# A nanobody against a MarR family regulator

The surface covered by this nanobody combined a helical face, around K41–V45 and P97–I114, with a loop at A46–P49 and strands bearing D80 and T94. It belonged to a MarR family DNA-binding transcriptional regulator from Actinomycetes.

Target sequence: MEEPPNELAWAVHHLATAAAEVDAATARRMGLSAGDFLALKHLMVAEEPIGPVELGRLLGLTSGAATGLVDRLQRAGWVDRAPHPGDRRRQVLTATPRTTEAVLAELHPLAGDIARVSAALPAEHRRLVIDVLHDLARLHRRRTGEGRSSDRAKVE

Starting nanobody: QVQLVESGGGVVQPGRSLRLSCAASGSLSSFRLMGWYRQAPGKQRELVASITRHIGSTNYADSVKGRFTISRDNSKNTMYLQMNSLKPEDTAVYYCYAIRFPRGGLLLLAYPRYWGQGTQVTVSS

The two are predicted to dock like this:
């Protein structure tokens, strides 16, 4: 006997799909391919400076394709490059302030809509929703580590 | 909790210089972008200058290019705006701002900007 679909799992699926659609729409409005936009996002969120080689690896690109991408983005004013502060033979990349301001401007209306959804919830329901979303995010991240090595499934 | 505190504003004559400072209570290294906005009476808040954390890439409003220089000193947890050749149209409240990106996440939503309380700059004879 087949059980009905889990409604929470369907809701998670639809949210993830919608988030990807927002990314695609944002890239289009900025005149960027999906790959170029993904490159900018990696540069915006990187904790430590990354170079063209590291960026290419993150995107699954050959060295030539990565060079072309970086050149294109730099020419358009989305990316700057400079010598690494600790090793002048290495280059590092950063998303320009223009990139950050453009992305934030595109997402500003959605942030406001989310705030209105949040404000419509009683405080105790808001806390519950947030806790559940954190749990679901944790579950998804655990799947990224599983299957590579049994010993690495315990990383916290 | 982030606090940004501006200083260095004042009243000056046209053609003179001021240096604004923005001190952060948290680690400056957690902010990927910092900068200055200004708001003149009856006008909307506008970008003046911004600077990235790592390599110091900058952006300037056209109206201040060549006159203003933004910089940051991570060891002092402070960002600066050097304002030269000041004009009456530079009169405004100047706000320091900073943007934080969450670790490990790709951008799906807007990140909040953190704002200082502002410092008044008045350019008049």
């Amino acid at each position: 006997m087949e059980e009905p679909p889990n409604e929470l799992a369907w809701a998670v699926h639809h949210l993830a799909t919608a988030a990807a659609e927002v990314d695609a729409a944002t890239a289009r409005r900025m005149g960027l391919s999906a790959g170029d936009f993904l490159a900018l996002k990696h540069l915006m969120v990187a904790e430590e400076p990354i170079g063209p080689v590291e960026l290419g690896r993150l995107l699954g690109l050959t060295s030539g394709a990565a060079t072309g991408l970086v050149d294109r983005l730099q020419r358009a004013g989305w990316v700057d490059r400079a010598p690494h502060p600790g090793d002048r033979r290495r280059q590092v990349l950063t998303a320009t302030p223009r990139t950050t301001e453009a992305v934030l401007a595109e997402l500003h209306p959605l942030a406001g809509d989310i705030a209105r959804v949040s404000a419509a919830l009683p405080a105790e329901h808001r806390r519950l929703v947030i806790d559940v979303l954190h749990d679901l995010a944790r579950l998804h991240r655990r799947r990224t580590g599983e299957g590579r090595s049994s010993d690495r499934a315990k990383v916290e | 909790q982030v606090q940004l505190v501006e200083s260095g504003g004042g009243v000056v004559q046209p053609g003179r210089s001021l240096r604004l400072s923005c001190a952060a209570s948290g680690s400056l290294s957690s902010f990927r972008l910092m900068g200055w906005y200004r708001q003149a009476p009856g006008k909307q808040r506008e970008l003046v200058a911004s600077i990235t954390r790592h390599i110091g890439s900058t952006n300037y409003a056209d109206s201040v290019k060549g006159r203003f220089t933004i910089s940051r000193d991570n060891s002092k947890n402070t960002m600066y705006l050097q304002m030269n050749s000041l004009k009456p149209e530079d009169t405004a409240v100047y706000y320091c701002y900073a943007i934080r990106f969450p670790r490990g996440g790709l951008l799906l939503l807007a990140y909040p900007r953190y704002w200082g309380q502002g410092t008044q700059v008045t350019v008049s004879s």

All structures and binding effects described here were computed, and none was measured. Numbering is sequential along each chain, rather than by an antibody scheme, and every edit refers to the binder.

## 1. L109M and Y111L

In CDR3, L109 lay against target L110 and I114, and Y111 against target L104. Predicted binding was weaker with this pair of edits. No reliable pose emerged, and although both side chains remained hydrophobic, either change of shape could have been responsible.

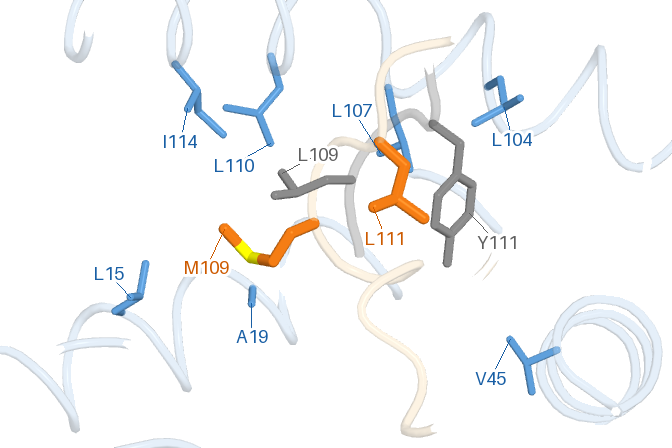
L109M and Y111L near target L104, L110 and I114, with old side chains gray, new ones orange and target residues blue. These views use one predicted model apiece and draw its polar contacts as dashes; the text goes by what most predictions agree on, which may be fewer bonds.

## 2. L33P and S57P

L33 in CDR1 rested on target P97, T100 and E101, while S57 in CDR2 hydrogen-bonded to target D80. The variant had weaker predicted binding and could not be placed confidently. Proline restricts the backbone and donates no hydrogen bond, which may have mattered at either site.

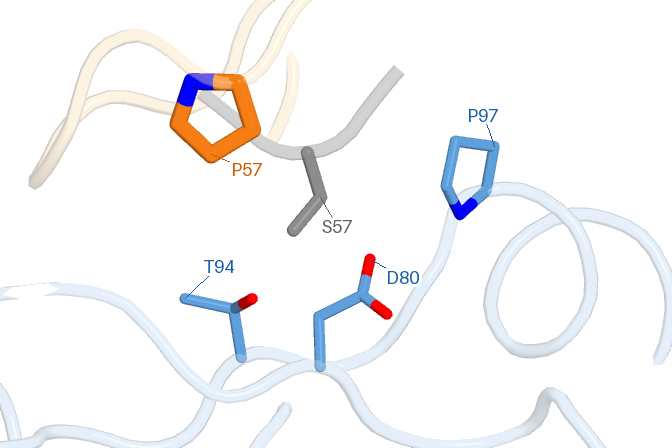
S57P beside target D80, T94 and P97.

## 3. T52L and L106F

T52 in CDR2 touched target P97, and L106 in CDR3 met target K41 and H42. Enlarging both weakened predicted binding. The pose was uncertain, so crowding was only a possible explanation.

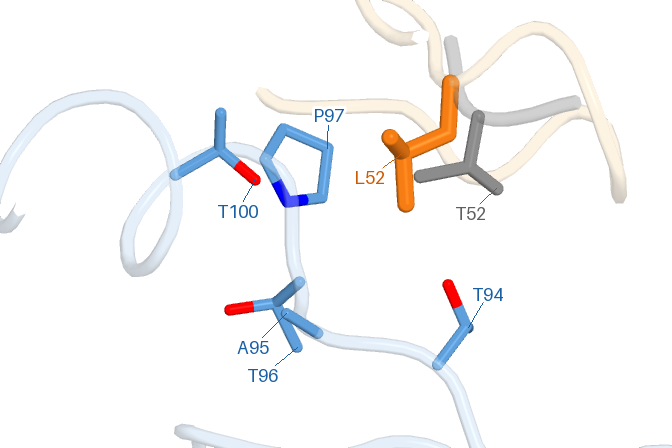
T52L near target T96, P97 and T100.

## 4. R113N

R113 in CDR3 formed a salt bridge with target E101. With this edit alone, predicted binding became much weaker. No dependable pose remained, plausibly because short, neutral asparagine could not replace the charge pairing.

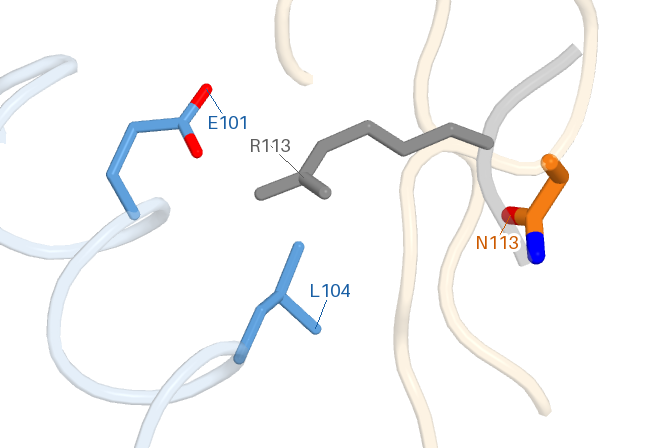
R113N laid onto the earlier design's pose, with target E101 and L104.

## 5. I55L and P112N

I55 in CDR2 contacted target D80, A82 and T94, whereas P112 in CDR3 had no steady partner. Predicted binding was stronger, and this variant became the running best.

L55 lay across target A82, V92, L93 and T94, while N112 stayed without a regular contact. Binder L109 also exchanged target I114 for L107. Leucine may have fitted the strands better, but an indirect effect of removing proline could not be excluded.

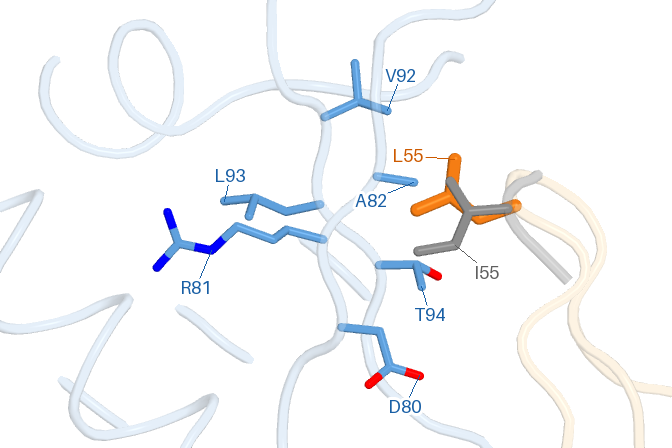
I55L beside target A82, V92, L93 and T94.

## 6. R53A, L55V, G105L and R113F

In CDR2, R53 hydrogen-bonded to the backbone of target E47, and L55 covered the strands. In CDR3, G105 grazed target V45, and R113 paired with target E101. Together the edits gave weaker predicted binding.

The pose shifted. A53 and F113 had no steady contacts, V55 kept only target A82 and T94, and binder Y97 lost its hydrogen bond to target E101. L105 gained contacts with target K41 and H42, apparently too little to compensate.

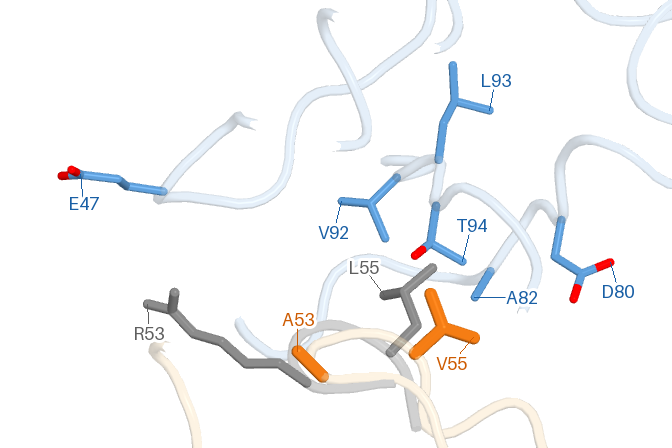
L55V and R53A with target E47, A82, V92 and T94.

## 7. L33R and Y111F

Binder L33 still sat on target P97, T100 and E101, and binder Y111 on target L104. Predicted binding was far weaker, with no trustworthy pose. Arginine put a charge at a packing position and phenylalanine removed a hydroxyl, but their effects could not be separated.

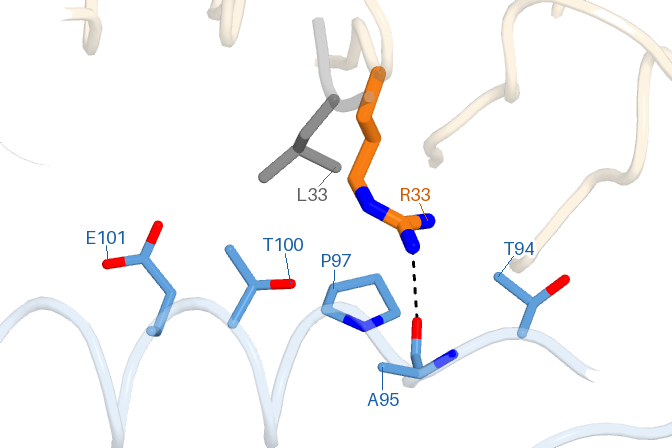
L33R near target P97, T100 and E101.

## 8. L33R, S57Q, R103Y and Y111F

The preceding pair was joined by edits at S57, which bonded to target D80, and CDR3 residue R103, which leaned on target E47. Predicted binding was again much weaker than for the running best, and the pose was unresolved. The shared pair could have accounted for this, leaving the added edits hard to judge.

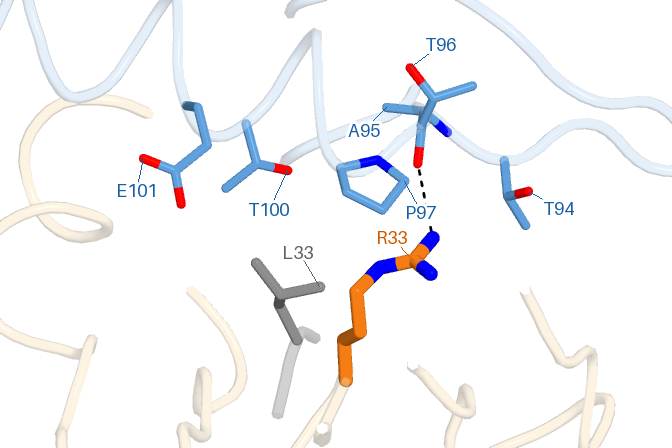
L33R with target T96, P97, T100 and E101.

## 9. R32I

In the running best, R32 in CDR1 made a salt bridge with target E47 and hydrogen bonds to the backbone of target V45 and A46. Replacing it strengthened predicted binding, and the edit was carried forward.

I32 settled against target T100, and binder R53 moved its backbone hydrogen bond from target E47 to A46. Exposed polar interactions compete with water, so compact packing may have been worth more here than the salt bridge.

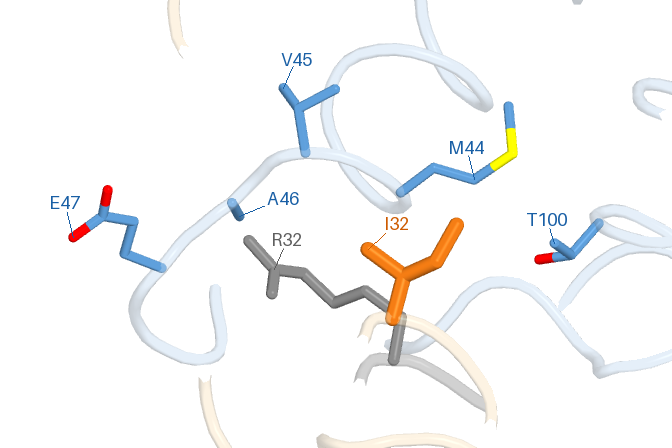
R32I among target V45, A46, E47 and T100.

## 10. T52L

Binder T52, now edited alone, touched target T96 and P97. Weaker predicted binding followed.

L52 reached target P97 and T100, but binder I32 lost T100 and binder L33 lost both. Leucine's branched end probably displaced its neighbors from a patch they already covered.

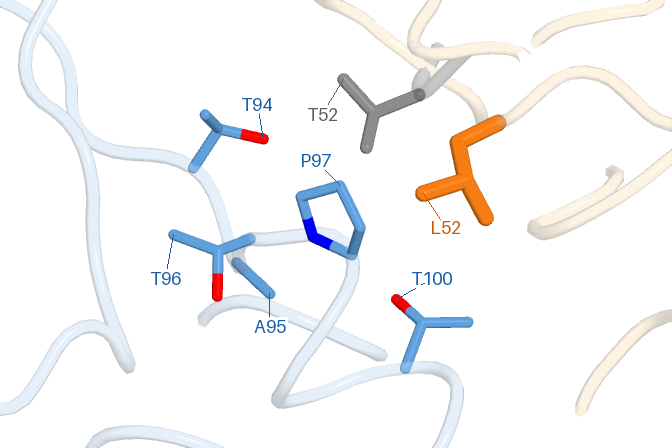
T52L beside target T96, P97 and T100.

## 11. L33F, L55D, G105N and L106K

Binder L33 rested on the target helix at P97–E101, and binder L55 on the strands. G105 brushed target V45, while L106 contacted target K41 and H42. The combination made predicted binding far weaker and yielded no credible pose. Aspartate near target D80 and lysine near target K41 could both have met repulsion, though no edit was isolated.

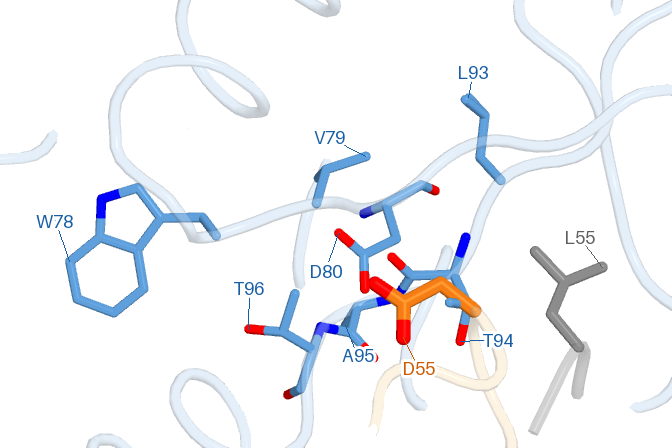
L55D laid onto the earlier design's pose, with target D80, L93 and T94.

## 12. L28I, S30R, F101L and L107S

L28 and S30 in CDR1 had no steady contacts. In CDR3, F101 touched target M44 and L104, and L107 touched target D23. This variant showed stronger predicted binding and became the running best, with all its edits retained.

L101 lay on target M44 and V45, R30 grazed target E47, and I28 and S107 had no regular partners. Binder L106 gained target V45, binder L108 gained target L107, and binder N59 reached target R98. CDR3 may have seated better on the helices, but the credit belonged to the whole set.

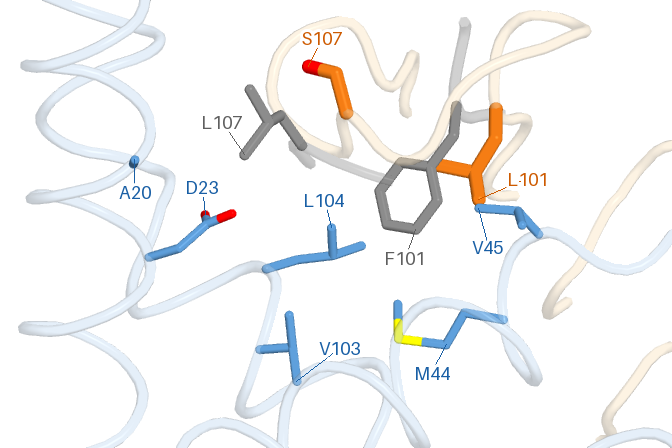
F101L and L107S with target D23, M44, V45 and L104.

## 13. L55P

Binder L55 spanned target R81, A82 and V92–T94. Predicted binding was essentially unchanged, and the running best kept leucine.

P55 held target A82 and V92 and added P49, while binder N59 lost target R98. The new nonpolar contact may have offset the reduced coverage of the strands.

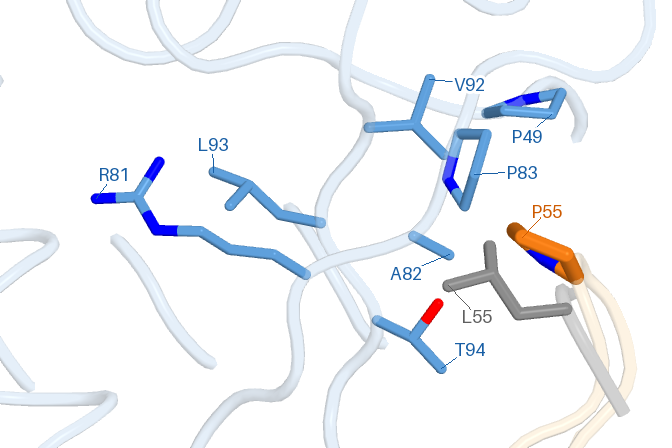
L55P near target P49, A82 and V92.

## 14. T52M and H54L

Binder T52 touched target T96 and P97. H54 in CDR2 lay on target E48 and P49 and hydrogen-bonded to the backbone of target A46. The edits made little difference to predicted binding and were not kept.

M52 added target T100 as binder I32 lost it, and L54 packed along the loop without the hydrogen bond. Flexible methionine may have been easier to accommodate than leucine at position 52, or H54L may have masked a cost.

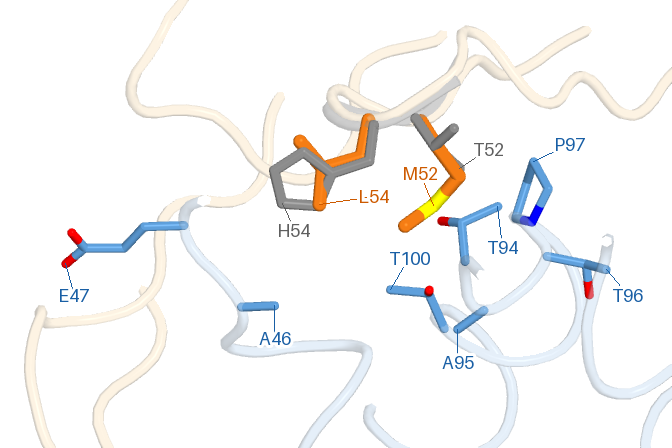
H54L and T52M with target A46, T96, P97 and T100.

## 15. T58V and Y111R

T58 in CDR2 only skimmed target P97. Binder Y111 rested on target L104 and by now hydrogen-bonded to target H108. Much weaker predicted binding resulted, without a convincing pose. Losing tyrosine was the likelier cause, given its larger role, but this was not tested separately.

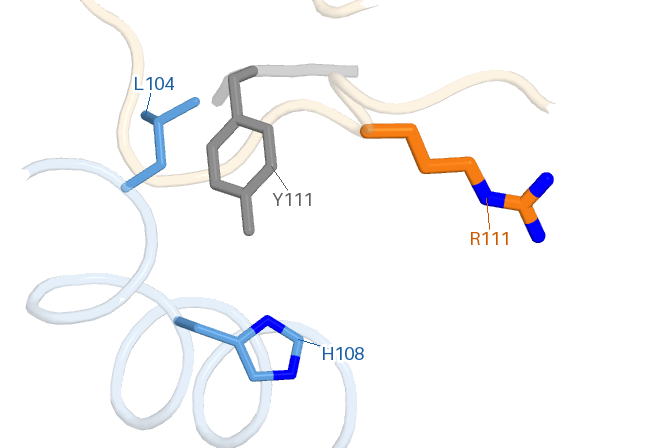
Y111R laid onto the earlier design's pose, with target L104 and H108.

## 16. H54Q and L108Y

Binder H54 held the target loop, and L108 in CDR3 nestled against target K41, M44 and L107. Predicted binding turned out far weaker.

Q54 hydrogen-bonded to the target backbone at A46 and E47 but no longer packed on E48 and P49. Y108 retained only target L107, and binder R53 lost its bond to target M44. Lost packing at either site may have outweighed the new hydrogen bonding.

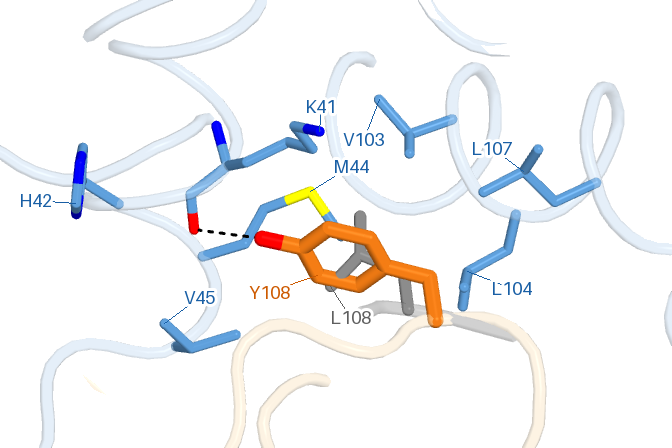
L108Y near target K41, M44 and L107.

## The final design

Variant 12 was the best overall, carrying L28I, S30R, R32I, I55L, F101L, L107S and P112N. Its predicted binding was far stronger than that of the starting nanobody, although the modelled interface was only moderately confident.

Final nanobody: QVQLVESGGGVVQPGRSLRLSCAASGSISRFILMGWYRQAPGKQRELVASITRHLGSTNYADSVKGRFTISRDNSKNTMYLQMNSLKPEDTAVYYCYAIRLPRGGLSLLAYNRYWGQGTQVTVSS

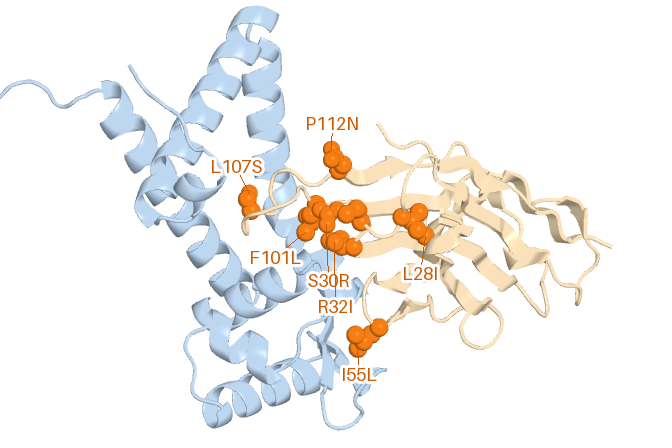
The final complex, with the target pale blue, the binder pale orange and side chains that differ from the start as orange spheres.

## What this target wants

The predictions favored aliphatic side chains on the target's helices: binder I32 and L33 around target P97 and T100, and binder I99, L101, L106, L108 and L109 across target K41–V45 and L104–A111. On the strands, position 55 suited leucine and tolerated proline.

The favored polar contacts paired binder R113 and Y97 with target E101, binder S57 with target D80, and binder R53 and H54 with the target backbone at M44 and A46. Binder Y111 supplied both packing on target L104 and a bond to target H108.

The clearest things to avoid were asparagine in place of binder R113 and leucine in place of the small T52. Every variant that replaced binder L33 or Y111 also had weaker predicted binding, though always alongside other edits. Not every salt bridge was worth keeping: at binder position 32, the predictions preferred isoleucine packed against the helix.